# Shaping a nanobody against Anaplasma CutA

The target is CutA, the periplasmic divalent cation tolerance protein of Anaplasma: MEDGLSVVYATFPDYDTAYKIGSSLLRDGVVACVNIFCNVTSMYMWDEEMHTGEECVAVMKTVKSLGEEAINRILEQHPYDIPALFSVDAERCSPAFLEWVALRTGAAVPPEKPIDKP

The starting binder is a nanobody, numbered sequentially along its chain: QVQLQESGGGLVQAGGSLRLSCAASGHTLRTYNMGWFRQAPGKEREFVGAILRNRDYTSYADSVKDRFTISRDNAKNTVYLEMNNLKPEDTAVYYCAALRPNPGKLPEELEPAYWGQGTQVTVSS

Predicted starting complex, target first:
């Protein structure tokens, strides 16, 4: 498959935010599926101090050609000033999963054909 | 150097509307998120809402949600606060603020770095 799998990583302040934004992308076919991990400890340095907090992480799966659109769609809705938001292209992916992702996002033609087609 | 100047305040009857403007210097709207705050007599300054830079994302305090709208005109270096269905409890000095960027914070948690002079809004019953 030439398109390939892209994985989008995004942090969120809570489950409801991750769910709302993830659902939006799912409905629009921009991503095929989402894992939401909550109770994640966030640690970072700001103004020479360590900040610690709790957040949720969403891991979203889509095709490589939709990775940039997914990032832009999440960013537009994102409540954080500077969210941790990026994608990683998979070097390898099981063929059945990639095919399923491509179908869910509209990157592939469904395998079933009308009876009257050649 | 960041300079912020609010305008558009005044006296209005309950149920009325006002639109506040915040004129910002130079490249302020490219560097900072922008917020609106208010301070009623004898009370602490409180968050009203914010608009994030480079995006049209806005966030509002619960007390003004669905009544107030924040917008931005980058060409005019101006941020607006459109206030509808005003109530006597909205009476306060309204301040525009430039908010320090912070990757782990929500808009209402961002620290103001620069403040405007304030503009009085009075809502009569």
């Amino acid at each position: 498959m030439e398109d390939g799998l892209s994985v989008v990583y995004a942090t969120f302040p809570d489950y409801d935010t991750a769910y709302k934004i993830g659902s939006s992308l799912l409905r629009d076919g921009v991503v095929a599926c989402v894992n939401i991990f909550c109770n994640v400890t966030s640690m970072y340095m700001w103004d020479e101090e360590m900040h610690t907090g709790e957040e949720c992480v969403a891991v979203m799966k889509t095709v490589k050609s939709l990775g940039e659109e997914a990032i832009n769609r999440i960013l537009e809705q994102h409540p954080y000033d500077i969210p941790a938001l990026f994608s990683v292209d998979a070097e390898r992916c099981s063929p059945a999963f990639l095919e399923w992702v491509a179908l869910r996002t509209g990157a592939a033609v469904p395998p079933e054909k009308p009876i009257d087609k050649p | 150097q960041v300079q912020l100047q609010e305008s558009g305040g005044g006296l209005v009857q309950a149920g009325g509307s006002l639109r506040l403007s915040c004129a910002a210097s130079g490249h302020t709207l490219r560097t900072y998120n922008m917020g609106w705050f208010r301070q009623a007599p004898g009370k602490e300054r409180e968050f009203v809402g914010a608009i994030l830079r480079n995006r049209d994302y806005t966030s509002y305090a619960d007390s003004v949600k669905d009544r107030f709208t924040i917008s931005r005109d980058n060409a005019k270096n101006t941020v607006y606060l459109e206030m509808n269905n005003l109530k006597p409890e909205d009476t306060a000095v309204y301040y525009c603020a430039a908010l320090r960027p912070n990757p782990g914070k929500l808009p209402e948690e961002l620290e103001p770095a620069y403040w405007g002079q304030g503009t009085q809004v009075t809502v009569s019953s």

The site on CutA includes strand residues Tyr44 and Trp46 and a stretch from Leu75 to Pro83, where a helix runs into a loop bearing Asp81. The nanobody's CDR2 lies against that stretch, CDR1 reaches Asp81, and CDR3 spans both strand and loop.

All structures and binding changes here are computed, and none has been confirmed by measurement. Each mutant is built on, and compared with, the best design so far.

## CDR3 and its neighbors along the Asp81 loop

The first mutant, with arginine in place of Asn102 and asparagine in place of Gly104, is predicted to strengthen binding. Arg102 keeps its contacts with CutA's Trp46 and Asp81 but gives up the hydrogen bond to Tyr44. Where glycine only grazed the target, Asn104 rests against CutA's Tyr80 and forms a backbone hydrogen bond with Ile82, which may outweigh the loss. Both changes carry forward.

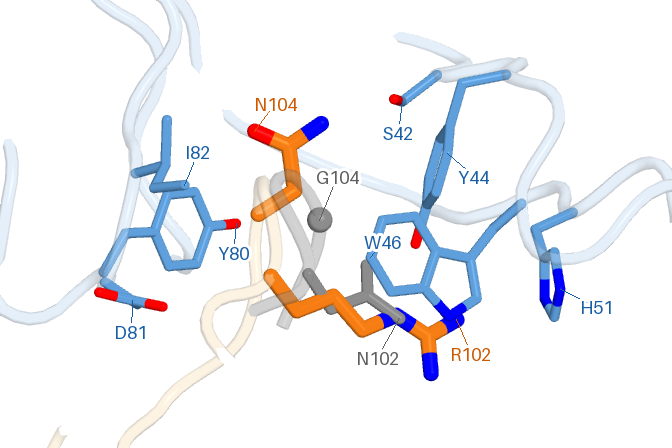
Arg102 and Asn104 near CutA's Tyr44, Trp46, Tyr80 and Ile82, with old side chains gray, new ones orange and target residues blue. Only one of the repeated predictions is pictured each time, with dashes for its possible hydrogen bonds; the text counts only contacts that most of the models share.

Methionine in place of Lys105, with histidine in place of Leu110, is computed to be very unfavorable. The original residues both touch CutA's Asp81, through a backbone hydrogen bond and packing respectively. The mutant has no reliable bound structure, leaving the cause open.

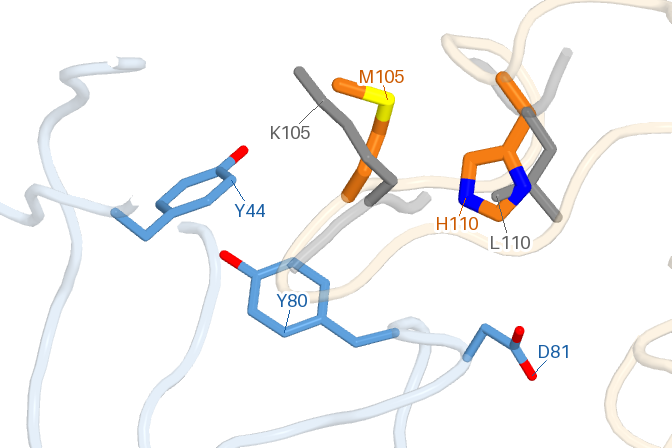
Met105 and His110 with CutA's Tyr44, Tyr80 and Asp81.

Arginine in place of Leu52 and aspartate in place of Asn104 are together predicted to weaken binding sharply. No dependable pose emerges. The changes put charges where neutral residues lay against CutA's Asp81 and Tyr80, and shielding either charge from water could be costly.

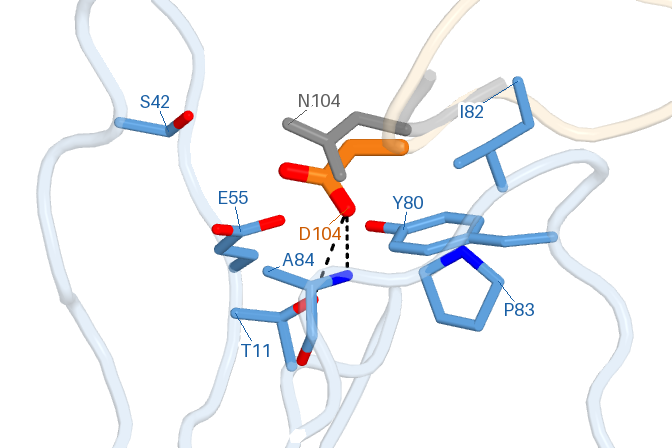
Asp104 among CutA's Ser42, Glu55, Tyr80 and Ile82.

Serine in place of Asn33, plus glycine in place of Leu106, is predicted to boost binding. Ser33 preserves the hydrogen bond to CutA's Asp81, while Gly106 sheds most of leucine's packing on Pro13, Pro79 and Tyr80. Perhaps the loop settles better without that bulk: the binder's Pro103 and Asn104 now lie against CutA's Tyr44, and its Glu111 no longer sits close to the target's like-charged Asp47. Both changes are kept.

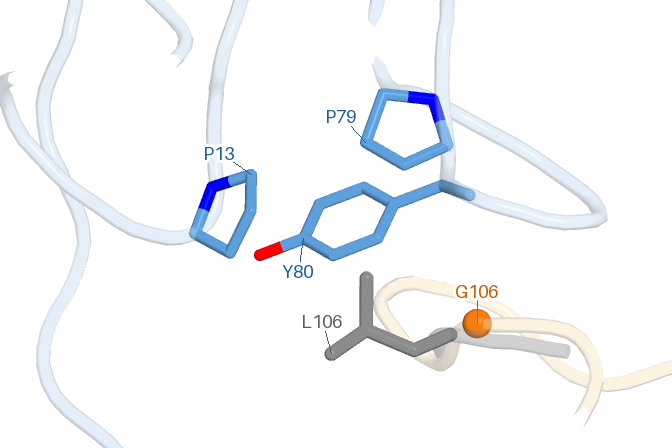
Gly106 beside CutA's Pro13, Pro79 and Tyr80.

## Around Pro79 and Tyr44

A mutant with tryptophan in place of Tyr57 and threonine in place of Pro103 is predicted to be deleterious. Trp57 covers CutA's Gln77, His78 and Pro79 as tyrosine did. Thr103 gains a hydrogen bond to the backbone of CutA's Ile82, but lacks proline's packing on Trp46 and backbone bond to Tyr44. Proline's rigidity may help present this part of CDR3.

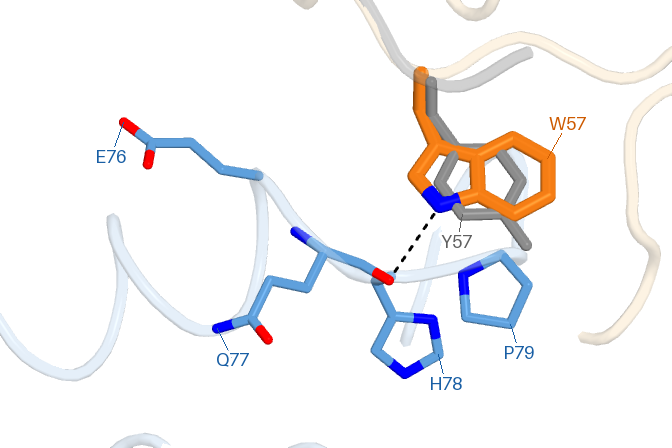
Trp57 against CutA's Gln77, His78 and Pro79.

Serine in place of Arg30, alongside glycine in place of Pro107, is computed to be favorable. Position 30 has no lasting target contact before or after, and position 107 only brushes CutA's Pro79. The binder's Leu52 gains packing on Pro79, while its Asn104 loses the backbone bond to Ile82. These contacts do not readily explain the result. This becomes the best design so far.

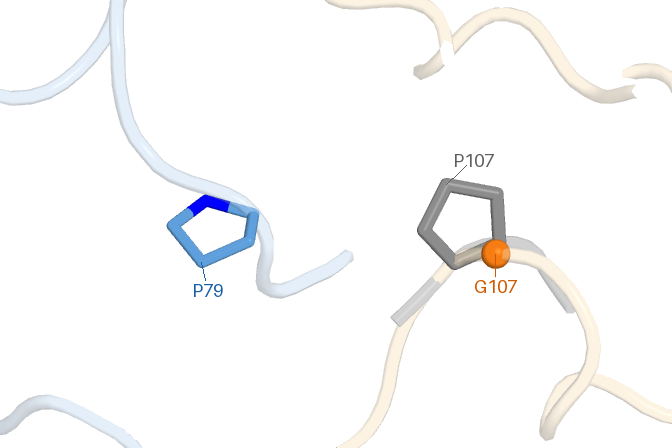
Gly107 next to CutA's Pro79.

Serine in place of Asn104, with aspartate in place of Glu111, is predicted to diminish binding greatly. In the best design so far, Asn104 hydrogen-bonds to CutA's Ser42 and packs on Tyr44 and Tyr80, whereas Glu111 hardly reaches Trp46. Serine may be too short to do asparagine's job, though the mutant's placement is too uncertain to tell.

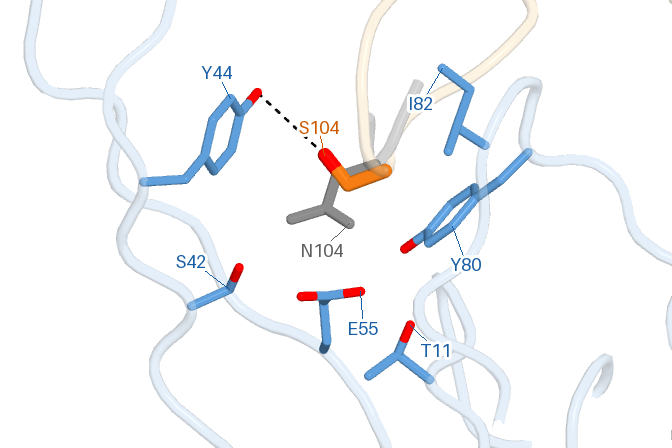
Ser104 near CutA's Ser42, Tyr44 and Tyr80.

## The side chains surrounding Asp81

Lysine in place of Arg53 and tyrosine in place of Lys105 are predicted to weaken binding. Lys53 retains the salt bridge to CutA's Asp81 but not arginine's packing on Ile82, and Tyr105 keeps the backbone bond to Asp81. The binder's Asn104 gains a hydrogen bond to CutA's Glu55, while Pro103 comes off Trp46. The lost packing may be the cost.

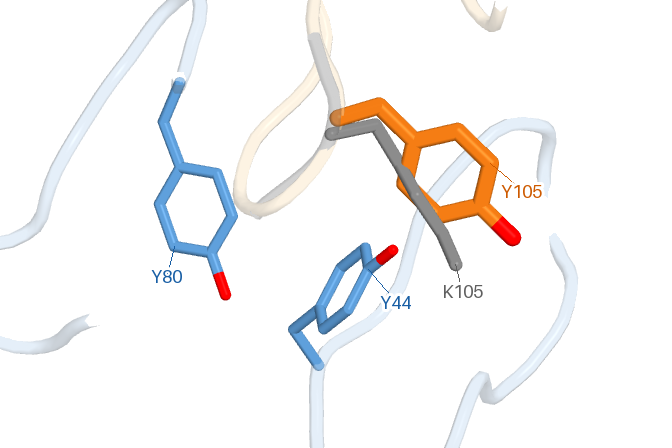
Tyr105 with CutA's Tyr44 and Tyr80.

With lysine in place of Ser33 and valine in place of Glu111, the mutant is predicted to be strongly deleterious. Lys33 replaces serine's hydrogen bond with a salt bridge to CutA's Asp81, and Val111 makes no steady contact. However, the binder's Arg53 leaves Asp81 and Ile82 for the target's Leu75 and Tyr80. The new charge seems to displace an existing partner.

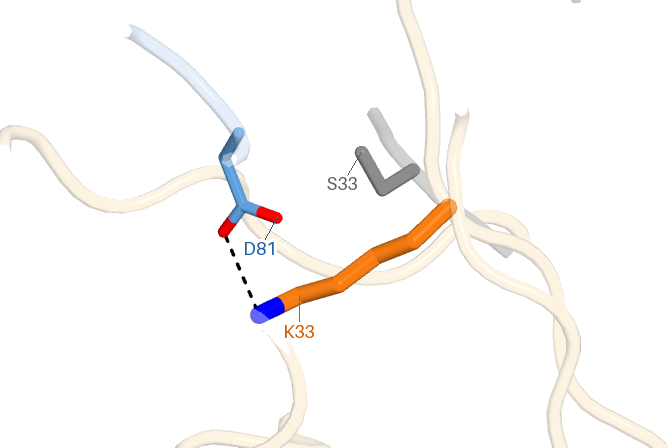
Lys33 beside CutA's Asp81.

## The CDR3 tip at Trp46, with CDR2 alongside

Phenylalanine in place of both Arg102 and Lys105 is computed to be highly unfavorable. Both positions keep their backbone bonds to CutA's Asp81. Phe102 packs on Tyr44 as well as Trp46, but cannot make arginine's hydrogen bond to His51. The binder's Pro101 and Pro103 lose their backbone bonds to the strand, suggesting that the added bulk unseats the loop.

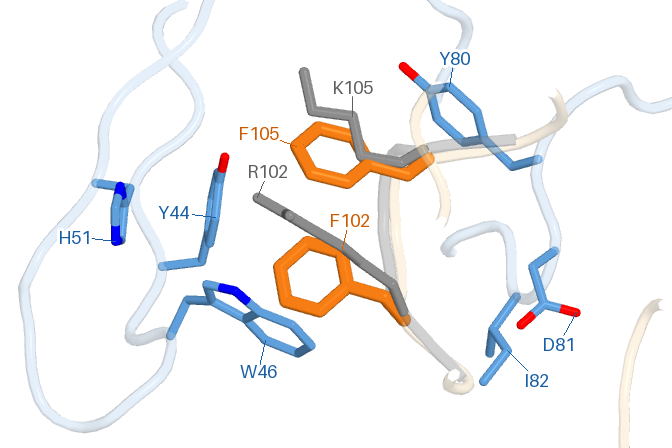
Phe102 and Phe105 near CutA's Tyr44, Trp46, His51 and Asp81.

Lysine in place of Pro103, paired with arginine in place of Lys105, is predicted to weaken binding severely. No credible complex is found. As with threonine, removing the proline that nestles against CutA's Tyr44 and Trp46 may loosen the tip, although the change at 105 could also contribute.

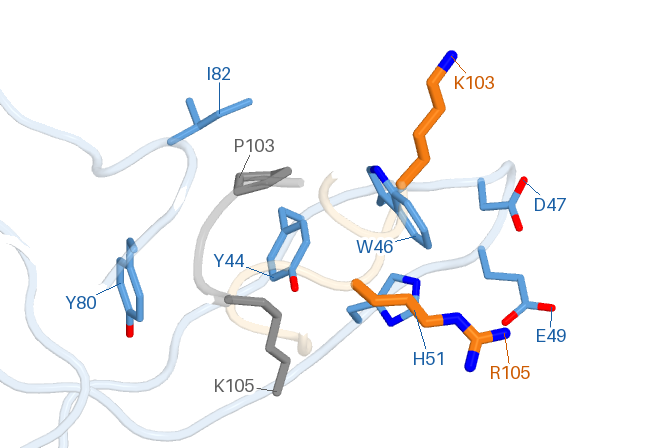
Lys103 and Arg105 laid onto the earlier design's pose, near CutA's Tyr44, Trp46 and Tyr80.

Lysine in place of Leu52 and tyrosine in place of Pro101 are predicted to diminish binding markedly. Leu52 had packed on CutA's Pro79 and Asp81, and Pro101's backbone had bonded to Trp46. Without a trustworthy pose, it is unclear which contact suffers.

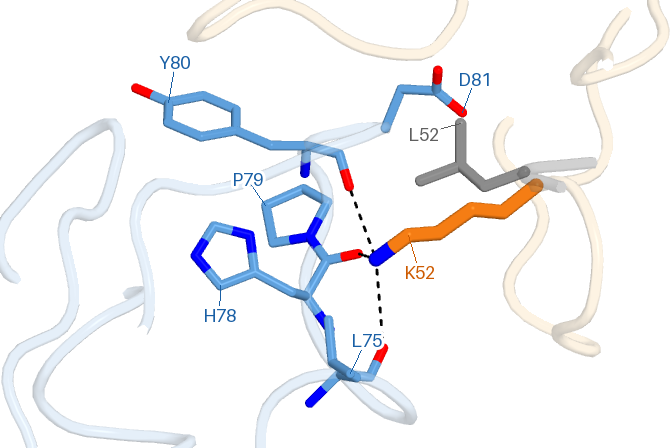
Lys52 near CutA's Pro79, Tyr80 and Asp81.

Arginine in place of Leu52, now with phenylalanine in place of Arg102, is computed to be very unfavorable, and again the binding geometry is unresolved. A positive charge at 52 looks attractive beside CutA's Asp81, but the binder's Arg53 already pairs with that residue, so a compact hydrophobic side chain may suit better.

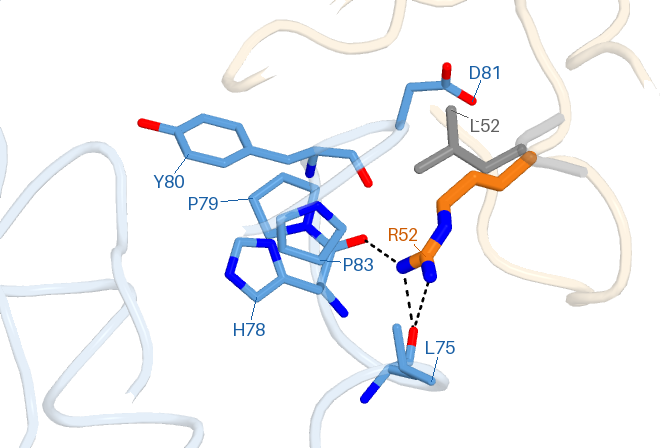
Arg52 near CutA's Leu75, Pro79 and Asp81.

Tyrosine in place of Pro101, combined with serine in place of Arg102, is predicted to be highly deleterious. The mutant cannot be placed reliably. It removes both a backbone constraint and a long side chain beside CutA's Trp46, and either might matter.

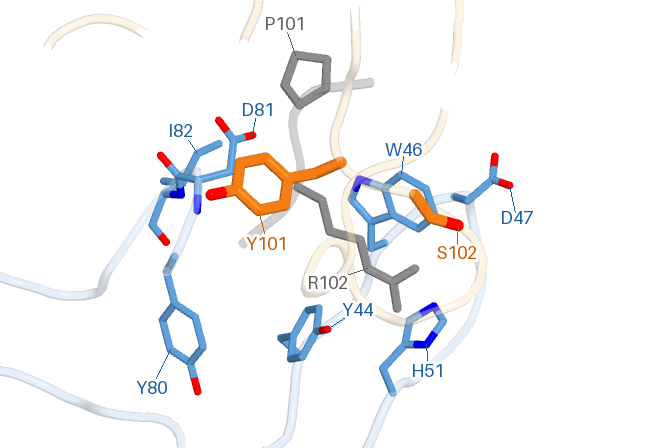
Tyr101 and Ser102 laid onto the earlier design's pose, near CutA's Trp46, His51 and Asp81.

Phenylalanine in place of Arg53 and methionine in place of Arg102 are predicted to weaken binding greatly. Phe53 merely skims CutA's Asp81, forfeiting the salt bridge and the packing on Ile82. Met102 still lies on Trp46 but has no bond to His51. Greasy side chains apparently cannot cover for this pair of arginines.

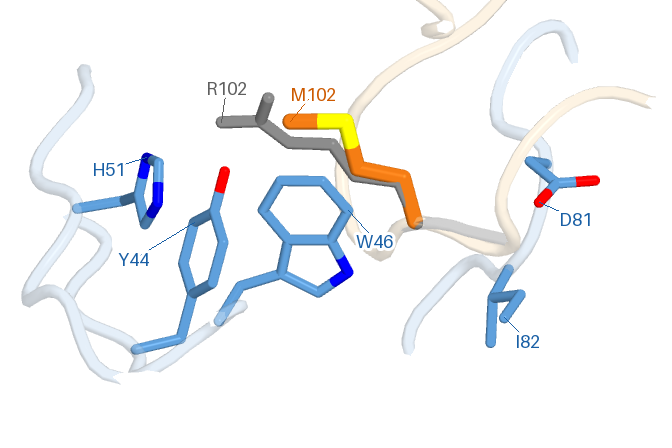
Met102 near CutA's Trp46, His51 and Asp81.

## CDR2 at the end of the helix

Phenylalanine in place of Tyr57, with alanine in place of Arg102, is predicted to diminish binding. Phe57 preserves the packing on CutA's Gln77, His78 and Pro79. Ala102 still touches Trp46 and gains a backbone bond to Ile82, but loses His51. The binder's Pro103 also loses its bond to CutA's Tyr44, as it does with phenylalanine or methionine at 102, hinting that arginine steadies the tip.

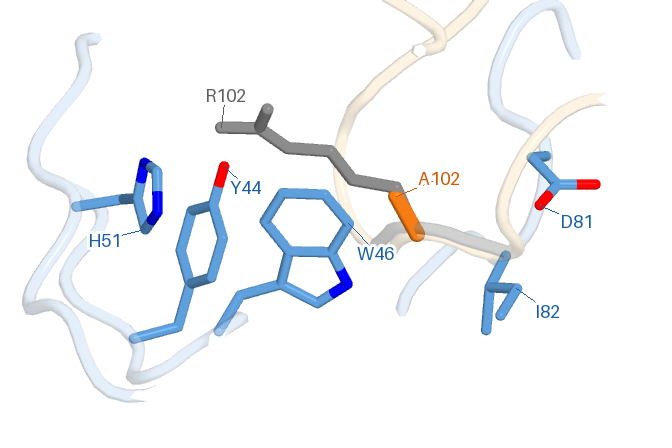
Ala102 near CutA's Trp46, His51 and Ile82.

Aspartate in place of Tyr57 and glutamate in place of Gly106 are computed to be unfavorable. Asp57 makes only glancing contact with CutA's Glu76 through Pro79, where the ring had packed. Glu106 adds packing on Pro79 and Tyr80, but both changes bring negative charge to an already acidic site, which may offset that gain.

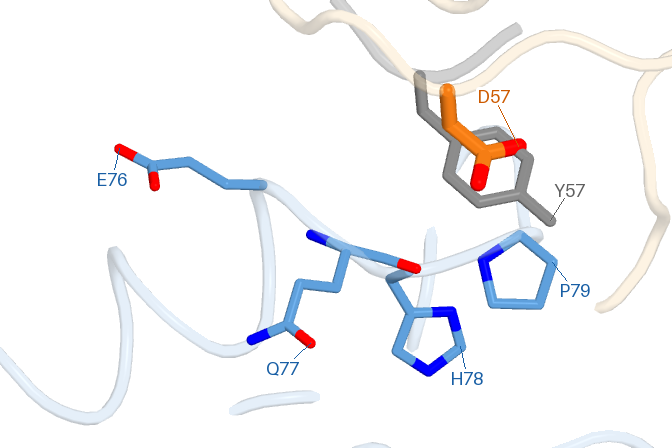
Asp57 facing CutA's Glu76, Gln77, His78 and Pro79.

Tryptophan in place of Tyr57, with valine in place of Asn104, is predicted to be strongly deleterious, and no convincing pose is found. Trp57 kept its packing in an earlier mutant, so suspicion leans toward valine, whose side chain cannot hydrogen-bond to CutA's Ser42.

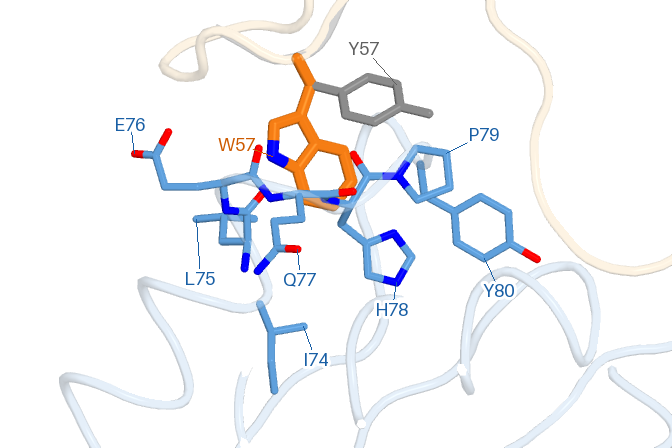
Trp57 laid onto the earlier design's pose, near CutA's Gln77, His78 and Pro79.

## What CutA asks of a binder

The best design overall carries Ser30, Ser33, Arg102, Asn104, Gly106 and Gly107: QVQLQESGGGLVQAGGSLRLSCAASGHTLSTYSMGWFRQAPGKEREFVGAILRNRDYTSYADSVKDRFTISRDNAKNTVYLEMNNLKPEDTAVYYCAALRPRPNKGGEELEPAYWGQGTQVTVSS

It is predicted to bind much more strongly than the starting nanobody, with moderate confidence in the modelled interface.

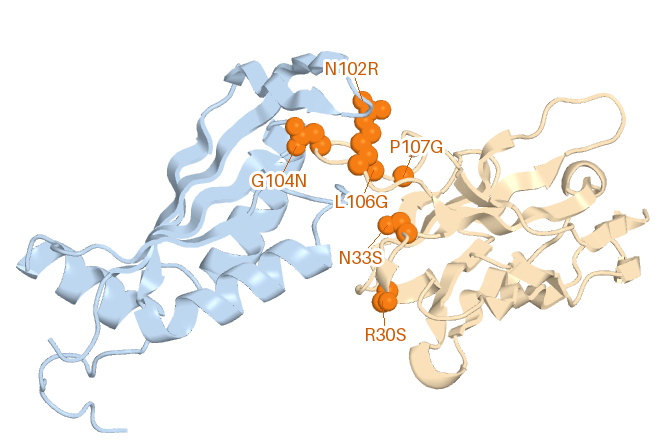
The final complex, with CutA pale blue, the nanobody pale orange and side chains that differ from the start as orange spheres.

Because changes came in pairs, single-position preferences remain inferences. Around CutA's Asp81, the predictions favor a small hydrogen-bonding residue at binder position 33, leucines at 52 and 110, arginine at 53, and lysine at 105, which binds through its backbone. Tyr57 supplies a ring for the target's Gln77 to Pro79. The binder's Arg55 and Arg100, never varied, hold the backbone around CutA's Leu75 and Tyr80 and the charge of Asp47, respectively.

Along the target's strands, the predictions favor prolines at binder positions 101 and 103, arginine at 102 to span Trp46 and His51, and a neutral amide at 104 to reach Ser42 between Tyr44 and Tyr80, followed by glycines at 106 and 107. They disfavor crowding Asp81 with more positive charge at 33 or 52, adding acids at 57, 104 or 106, and trading the arginines at 53 and 102 for hydrophobic side chains.